Target, an Hpt domain-containing protein from Vibrio: MIDIAQLEEMFEGDKELIQALFMAYLDDNSQAESKVQENVTNKNFEQLFFISHTLYGTLFNLCEFDITPNLKQLEEAARDGELSSTEDLTKVLTELPKIEQQMQAYIS

Starting binder, a nanobody: QVQLVESGGALVQPGGSLRLSCAASGFTVSTYNMRWYRQAPGKEREWVAGMLSVFGITSYEDSVKGRFTISRDDARNTVYLQMNSLKPEDTAVYYCNVGLLGNYWGQGTQVTVSS

Modelled complex:
């Protein structure tokens, strides 16, 4: 989950800017869950590295600090041609849609 | 076309049990990530339970863990939420959601837990 309080502090309470950032994330990453799961299933480590790296950087900059460690583990394992632990993968796949719902609730 | 239809919501007493159903059409429930959300009046919609197609793993929000069970019937293309030991705090509209096809939701089913 995104730390909304910290994100609002970072942007000096500019809610319209935060809404725009969330809209841009949702536009760019609406397929993130399916891409992660597809590449896990197919063991496509090059694509898994790319999507986990991109999601890590994007979410970290939005003050998401709960699954970003798991995304980092997924990225590092994929670089080595391996899957991260089942625990890491489960957390990422379970939490990505909850983060999207958090953003949608903030925008509405 | 993708459709999700929830059913089974009712008025029940605290400590009671209820089973919700989510009948799916337009896709196969076993190949996608299926979830239950709920929304109480004046609150945000919150995740309750999920079933990942990869690994066959179920997961639960902490307040329902041990009381709620997500399951599916592939022959009926239906997902269930078995709710036991119901509390007044579980009162909400319950929604089914499919993850890998974008943001599809059902119309919801009302669960009311009242003494």
């Amino acid at each position: 989950m995104i730390d909304i309080a910290q994100l609002e502090e970072m942007f000096e309470g500019d809610k319209e800017l935060i809404q725009a950032l969330f809209m841009a994330y949702l536009d760019d990453n609406s397929q993130a869950e399916s891409k992660v799961q597809e590449n896990v299933t197919n063991k496509n480590f090059e694509q898994l590295f790319f999507i986990s790296h991109t999601l890590y950087g994007t979410l970290f900059n939005l003050c998401e600090f709960d699954i970003t460690p798991n995304l980092k583990q997924l990225e590092e394992a994929a670089r080595d041609g391996e899957l991260s632990s089942t625990e890491d993968l489960t957390k990422v796949l379970t939490e990505l849609p909850k983060i999207e719902q958090q953003m949608q609730a903030y925008i509405s | 076309q993708v459709q999700l239809v929830e059913s089974g919501g009712a008025l029940v007493q605290p400590g009671g049990s209820l089973r919700l159903s989510c009948a799916a059409s337009g896709f196969t429930v076993s190949t996608y990530n299926m979830r239950w959300y709920r929304q109480a009046p004046g609150k945000e919609r919150e995740w309750v339970a999920g079933m990942l197609s990869v690994f066959g793993i179920t997961s639960y929000e902490d307040s329902v863990k041990g009381r709620f069970t997500i399951s599916r019937d592939d022959a009926r293309n239906t997902v269930y939420l078995q709710m036991n030991s119901l509390k007044p705090e579980d009162t909400a509209v319950y929604y089914c959601n499919v993850g890998l096809l974008g943001n599809y939701w059902g119309q919801g089913t009302q669960v009311t837990v009242s003494s």

The site lies on the target's helices, taking in residues from Gln31 to Thr41 and from Thr86 to Ala105. Numbering runs sequentially along each chain, with no antibody scheme. All structures and binding effects here come from computation, not experiment.

At the outset, the binder's CDR1 loop makes polar contacts: Asn33 hydrogen-bonds to the target's Glu33 and Gln37, and Arg35 forms a salt bridge with that glutamate. In CDR2, Ser53 also bonds to the target's Gln37, while Leu52 and Phe55 lie against the helical stretch from Thr86 to Leu93. The framework adds Trp47, against the target's Thr94 and Lys98, and Glu44, against its Ala105. Every change below is to the binder's working design, the best version so far.

## Position 99

Is binding predicted to be tighter or looser after Gly99→Ala? Much looser. This CDR3 glycine only grazes the target's Glu33, and with alanine no reliable binding arrangement emerges. The added methyl group may crowd the loop or restrict its backbone, though the contacts cannot show this. Glycine stays.

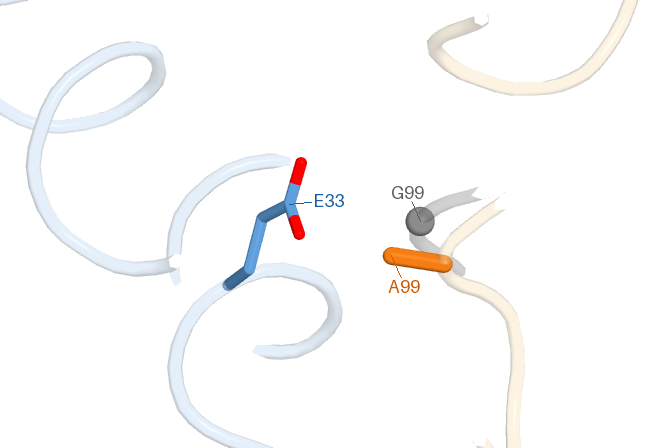
Gly99→Ala, overlaid on the earlier pose near the target's Glu33, with the old side chain gray, the new one orange and target residues blue. Here and below, any dashes link polar atoms that lie close in one sampled model; only those that persist from model to model count as bonds in the text.

## Positions 35, 55 and 103

Is predicted binding gained or reduced with Arg35→Ala + Phe55→Leu + Asn103→Ser? Sharply reduced, with no trustworthy pose. Alanine cannot replace arginine's salt bridge to the target's Glu33 or its packing against Pro97, and leucine offers the target's Thr86 and Leu89 less surface than phenylalanine. Asn103, in CDR3, hardly reaches the target's Gln104. The lost charge is a plausible cause, but the effects cannot be separated.

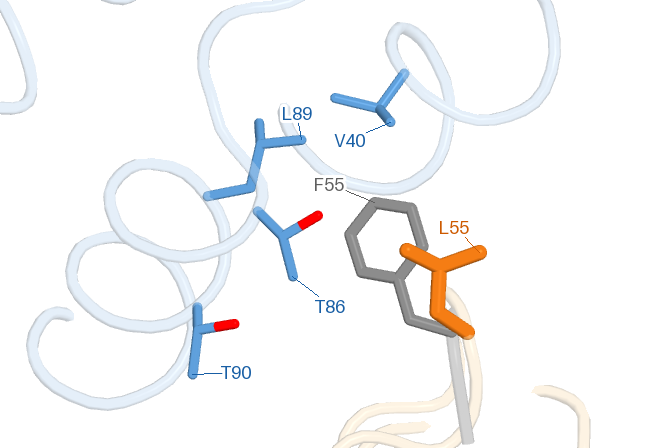
Phe55→Leu beside the target's Val40, Thr86, Leu89 and Thr90.

## Position 57

Is Ile57→Thr likely to strengthen binding? Yes, the prediction improves. Both side chains merely brush the target's Thr86 and Thr90, while the binder's Leu100, over in CDR3, gains packing against the target's Gln37. A smaller, polar residue may suit this edge of CDR2, but its own contacts do not explain the gain. Thr57 joins the working design.

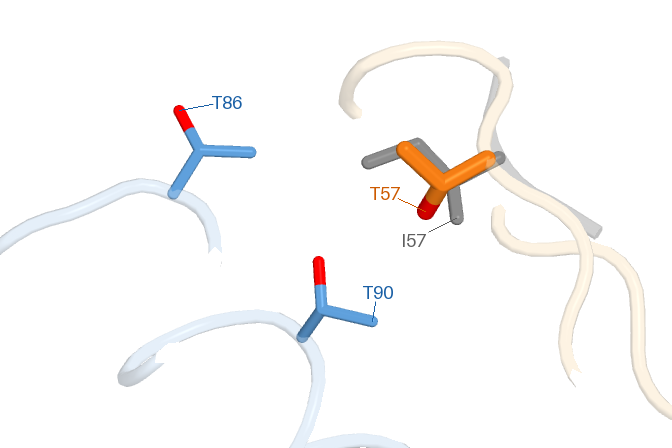
Ile57→Thr near the target's Thr86 and Thr90.

## Positions 33, 35 and 59

Does the modelled complex tighten or loosen after Asn33→His + Arg35→Phe + Ser59→Glu? It loosens greatly, and the binder finds no convincing placement. Both CDR1 partners of the target's Glu33 are replaced, one by an uncharged aromatic ring unable to form a salt bridge. An acid also arrives in CDR2, where serine skims the target's Thr90 and Thr94. Any of these could contribute, and none is kept.

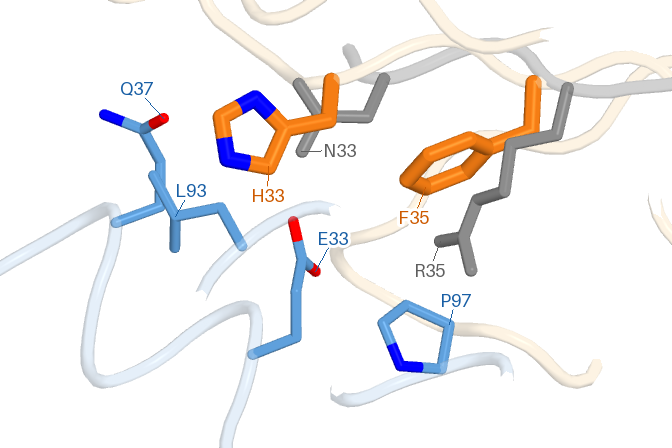
Asn33→His + Arg35→Phe among the target's Glu33, Gln37, Leu93 and Pro97.

## Position 99, with Thr57 present

Is computed binding gained or reduced with Gly99→Ala in the updated design? Reduced, though this time a pose forms. The backbones of Ala99 and Leu100 hydrogen-bond to the target's Ser34, but Leu100 gives up its packing against that serine and Gln37. The new bonds apparently do not repay the rearrangement. Glycine is favored in both backgrounds and remains.

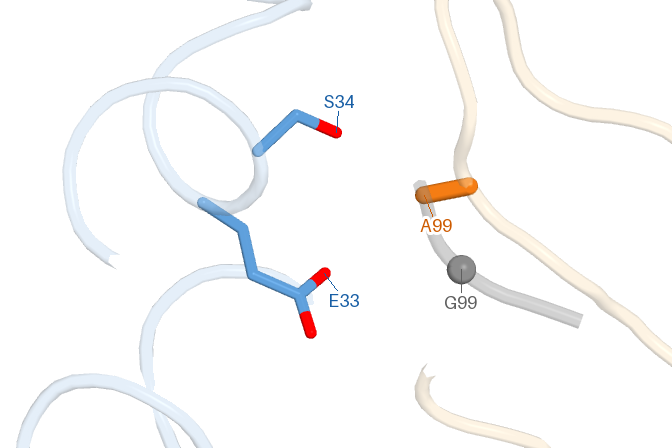
Gly99→Ala next to the target's Glu33 and Ser34.

## Position 59

Is Ser59→Arg expected to strengthen binding? No, it is predicted to weaken it severely. Serine makes only glancing contact with the target's Thr90 and Thr94, yet arginine leaves no dependable pose. A long, charged side chain may be hard to accommodate over these neutral threonines. Light contact does not guarantee spare room.

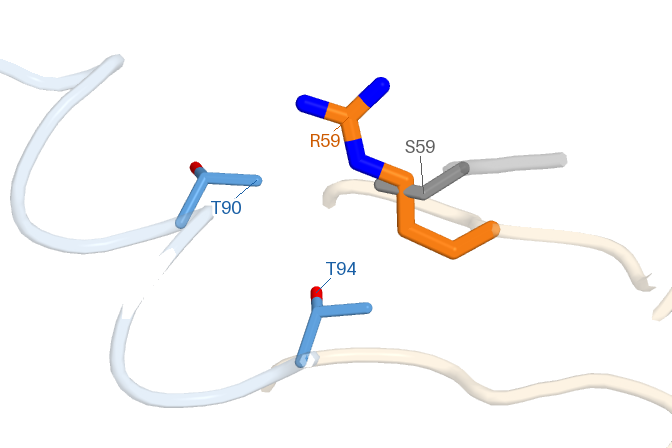
Ser59→Arg facing the target's Thr90 and Thr94.

## Position 53

Should we expect tighter or looser binding after Ser53→Arg? Far looser. Serine's short hydroxyl side chain hydrogen-bonds to the target's Gln37, whereas the arginine version cannot be placed with confidence. Arginine can donate hydrogen bonds too, but at much longer reach, so size and geometry probably matter here.

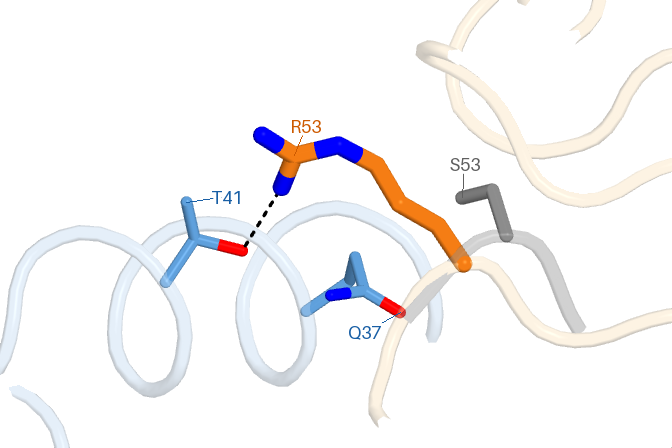
Ser53→Arg by the target's Gln37 and Thr41.

## Positions 35, 100 and 103

Does predicted binding rise or fall with Arg35→Lys + Leu100→Ile + Asn103→Arg? It falls steeply, leaving no credible pose. Lysine retains the positive charge but lacks the flat, multi-donor group that arginine presents to the target's Glu33. Isoleucine reshapes the side chain resting on the target's Ser34 and Gln37, and the new arginine adds bulk near its Gln104. Keeping the charge at 35 is not enough in this combination, though lysine itself may not be responsible.

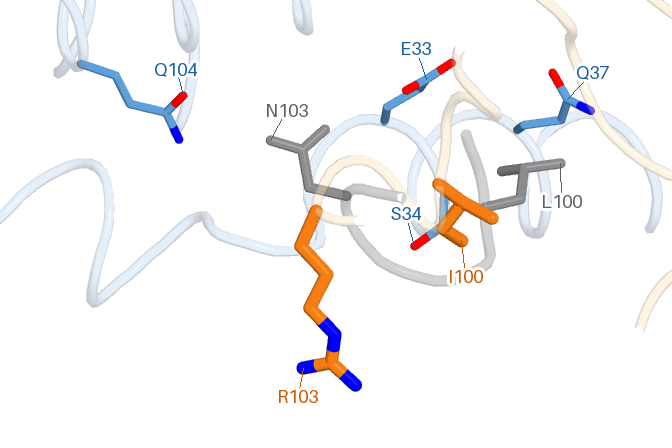
Leu100→Ile + Asn103→Arg, overlaid on the earlier pose with the target's Glu33, Ser34, Gln37 and Gln104.

## Positions 52, 53 and 99

Is Leu52→Phe + Ser53→Trp + Gly99→Asp likely to help binding? No, the predicted loss is large, and the placement becomes uncertain. Bulky rings replace the leucine lying against the target's Thr90 and Leu93 and the serine bonded to its Gln37. Aspartate also puts negative charge near the target's Glu33. Crowding and repulsion are both plausible, and the working design is unchanged.

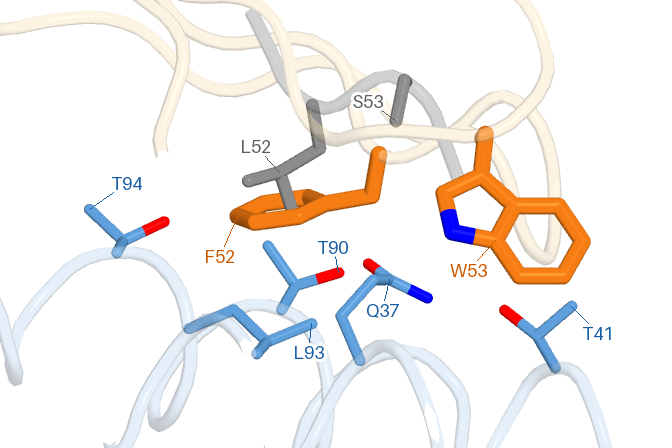
Leu52→Phe + Ser53→Trp with the target's Gln37, Thr41, Thr90, Leu93 and Thr94.

## Positions 52, 57 and 59

Is the predicted fit tighter or looser after Leu52→Ile + Thr57→Ser + Ser59→Val? Tighter. Ile52 keeps the packing against the target's Leu93 but lets go of Thr90, while Ser57 and Val59 touch the nearby threonines only lightly. Elsewhere, the binder's Val54 gains contact with the target's Thr41, and Phe55 with its Val40, although Leu100 loses its hold on the target's Ser34 and Gln37.

CDR2 seems to settle better against the helices. No single change can take the credit, and all three are carried forward.

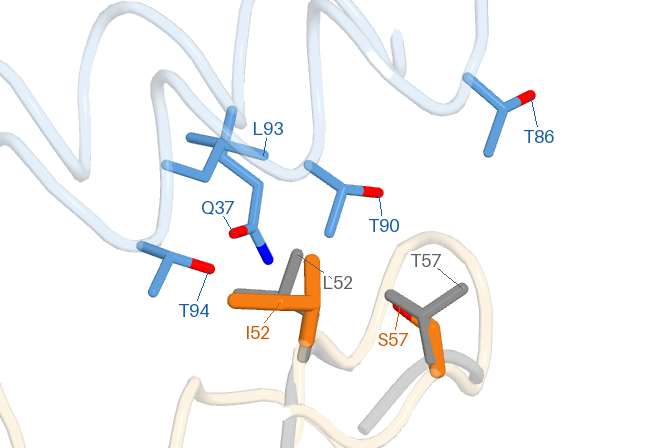
Leu52→Ile + Thr57→Ser with the target's Gln37, Thr86, Thr90, Leu93 and Thr94.

## Positions 53, 57 and 59

Is modelled binding gained or reduced with Ser53→Tyr + Ser57→Ile + Val59→Ser? Greatly reduced, with no reliable arrangement. Ile57 and Ser59, at the positions near the target's Thr90, are starting residues that allowed a pose before. Suspicion therefore falls on tyrosine, whose hydroxyl sits much farther out than the one serine offers the target's Gln37. That fits the arginine and tryptophan results at 53, without isolating tyrosine's effect.

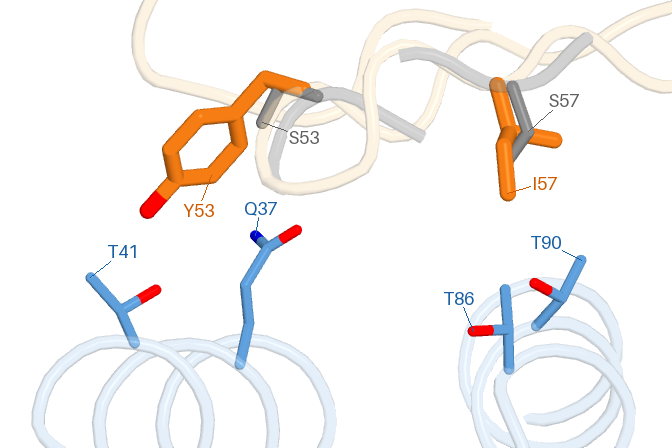
Ser53→Tyr + Ser57→Ile near the target's Gln37, Thr41, Thr86 and Thr90.

## Positions 33, 35 and 100

Is Asn33→Arg + Arg35→Tyr + Leu100→Phe likely to strengthen binding? No, it is computed to be far weaker, without a convincing pose. Leu100 has no steady target contact at this stage, while the two CDR1 residues engage the target's Glu33, Gln37 and Pro97 between them. Moving the positive charge to position 33 does not preserve the interface in this combination, perhaps because a salt bridge needs the right geometry as well as opposite charges.

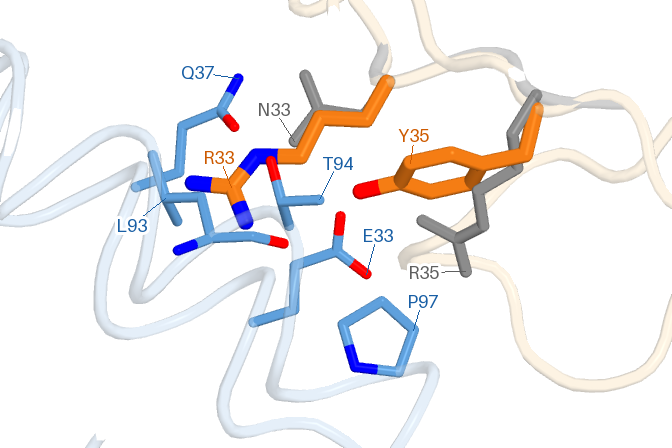
Asn33→Arg + Arg35→Tyr, overlaid on the earlier pose with the target's Glu33, Gln37, Leu93, Thr94 and Pro97.

## Position 54

Is binding computed to be tighter or looser after Val54→Ile? Tighter. In CDR2, valine rests against the target's Gln37 and Thr41. Isoleucine, one carbon larger, keeps Gln37 and exchanges Thr41 for the target's Val40 and Leu93. It appears to fill a hydrophobic patch between the two helical stretches, enough to outweigh the binder's Phe55 losing contact with that valine. Ile54 enters the working design.

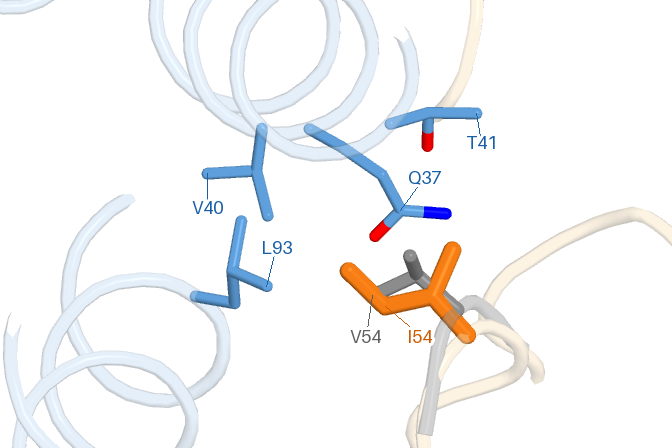
Val54→Ile among the target's Gln37, Val40, Thr41 and Leu93.

## An amide at 54

Is predicted binding gained or reduced with Ile54→Gln? Heavily reduced. Glutamine still meets the target's Val40 and hydrogen-bonds to its Thr41, and the binder's Ser57 gains a bond to the target's Thr90. However, the packing from position 54 onto the target's Gln37 and Leu93 disappears. Polar groups can already bond with water, so the new bonds probably make up for little of the lost nonpolar contact.

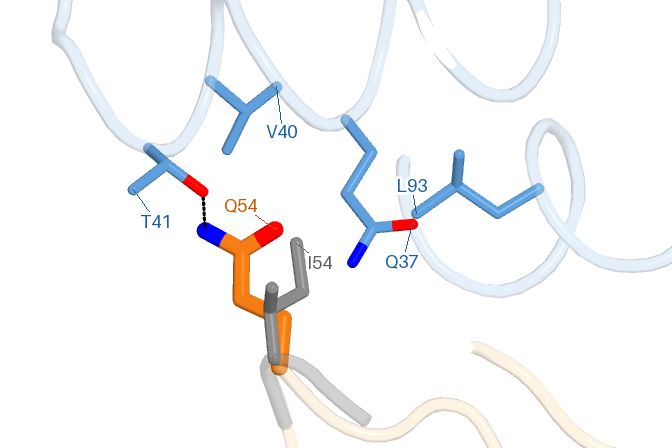
Ile54→Gln with the target's Gln37, Val40, Thr41 and Leu93.

## Position 33

Is Asn33→His, on its own, expected to strengthen binding? No, it is predicted to weaken it greatly, and no dependable pose remains. Asparagine's compact amide bonds to both Glu33 and Gln37 of the target. Histidine can also donate and accept hydrogen bonds, but its larger ring probably cannot match that arrangement. This change alone could account for the earlier loss in the combination containing His33.

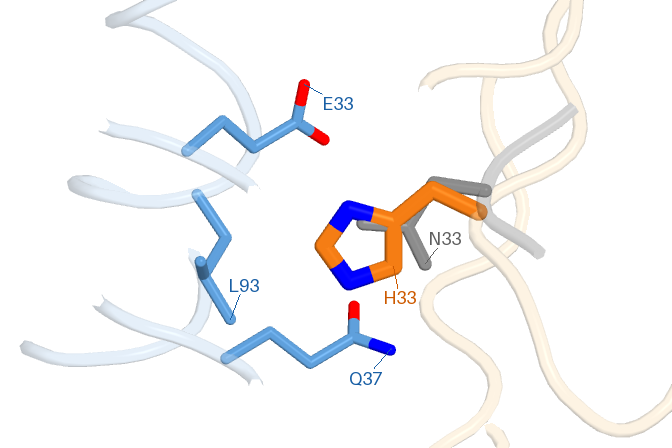
Asn33→His beside the target's Glu33, Gln37 and Leu93.

## Positions 33, 54 and 55

Does the prediction point to tighter or looser binding after Asn33→Lys + Ile54→Thr + Phe55→Val? Much looser, with the binder's placement unresolved. Lysine could attract the target's Glu33, but it lacks asparagine's paired donor and acceptor. Threonine and valine shrink the side chains covering the target's Val40, Leu89 and Leu93. Polar and nonpolar contacts are both put at risk, so the cause stays open.

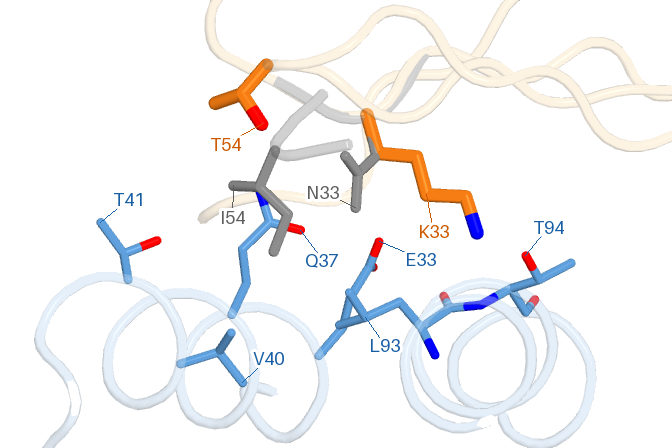
Asn33→Lys + Ile54→Thr, overlaid on the earlier pose with the target's Glu33, Gln37, Val40, Thr41, Leu93 and Thr94.

## Position 35

Is computed binding gained or reduced with Arg35→Glu? Drastically reduced, with no trustworthy pose. Arginine pairs with the target's Glu33 and lies against its Pro97, whereas glutamate would set like charges together. This single change supports the importance of position 35, though it cannot distinguish added repulsion from the loss of arginine's contacts.

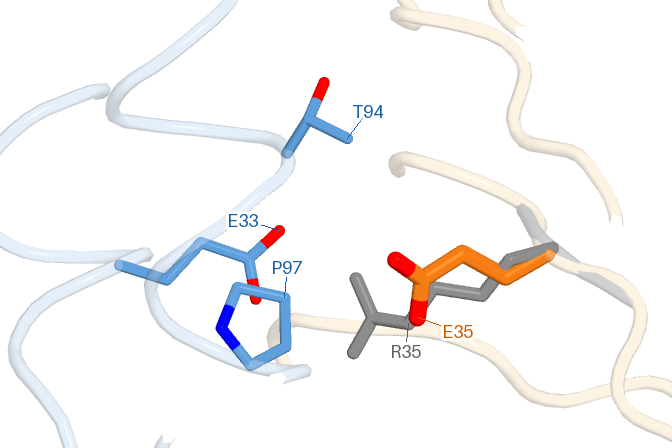
Arg35→Glu, overlaid on the earlier pose near the target's Glu33, Thr94 and Pro97.

## An acid at 54

Is Ile54→Glu likely to strengthen binding? No, the prediction is weaker. Like glutamine, glutamate touches the target's Val40 and bonds to its Thr41 while giving up packing on Gln37 and Leu93. Both results suggest that this patch prefers a hydrocarbon side chain. The contacts do not explain why the charged residue costs less than the amide. Isoleucine stays.

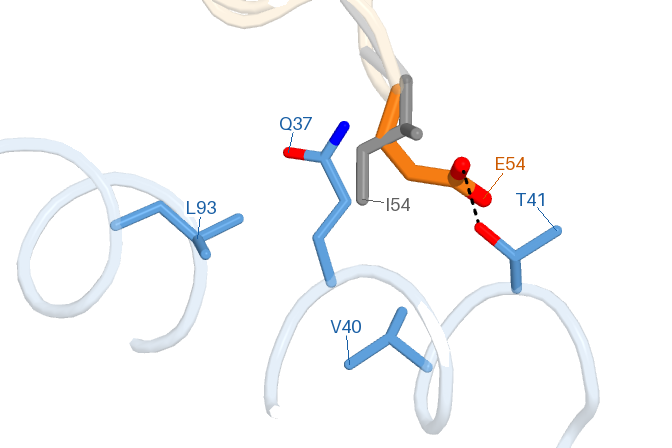
Ile54→Glu among the target's Gln37, Val40, Thr41 and Leu93.

## Position 55

Is modelled binding tighter or looser after Phe55→Ile? Looser. Phenylalanine covers the target's Thr86 and Leu89, while isoleucine keeps Leu89 and trades Thr86 for Thr90. The binder's Leu101 also gains contact with the target's Gln31, which does not make up the difference. The broad ring probably suits this helix surface better than a branched chain, and Phe55 is retained.

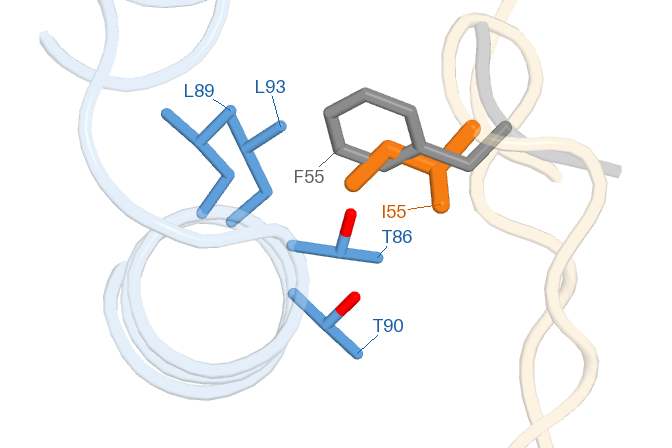
Phe55→Ile beside the target's Thr86, Leu89, Thr90 and Leu93.

## What the target favors

The best design carries Leu52→Ile + Val54→Ile + Ile57→Ser + Ser59→Val, all in CDR2. Its predicted binding is far better than the starting nanobody's, with moderate confidence in the modelled interface.

Final sequence: QVQLVESGGALVQPGGSLRLSCAASGFTVSTYNMRWYRQAPGKEREWVAGMISIFGSTVYEDSVKGRFTISRDDARNTVYLQMNSLKPEDTAVYYCNVGLLGNYWGQGTQVTVSS

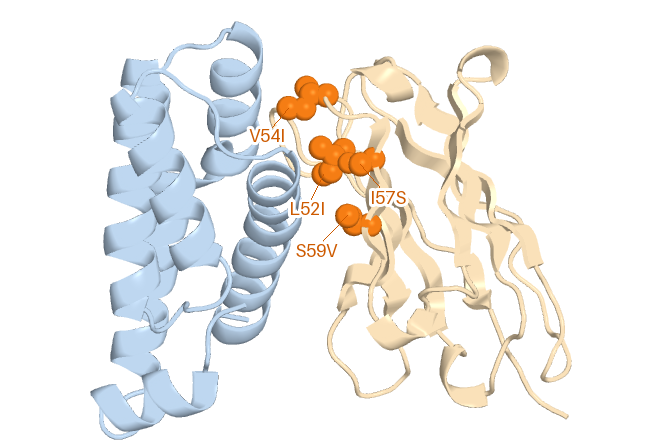
The whole final complex, with the target pale blue, the binder pale orange and side chains that differ from the start shown as orange spheres.

The predictions favor closely matched polar partners for the target's Glu33 and Gln37: the binder's compact Asn33, positively charged Arg35 and small Ser53. Every candidate that alters one of these fares far worse.

Beside them, the predictions favor nonpolar packing. The binder's Ile54 covers the target's Val40 and Leu93, Ile52 also meets that leucine, and aromatic Phe55 lies on the target's Thr86 and Leu89. In the final model, the binder's Val59 and Trp47 rest on the target's Thr94, with the tryptophan also reaching Lys98, and Leu100 sits against the target's Glu33 and Ser34. These supporting roles are less well tested, and Trp47 is never varied.

Small residues are favored at binder position 57, and glycine at 99. The predictions argue against an acid at 35, bulk at 33 or 53, arginine at 59, and trading the hydrophobic fit at 54 for a hydrogen bond.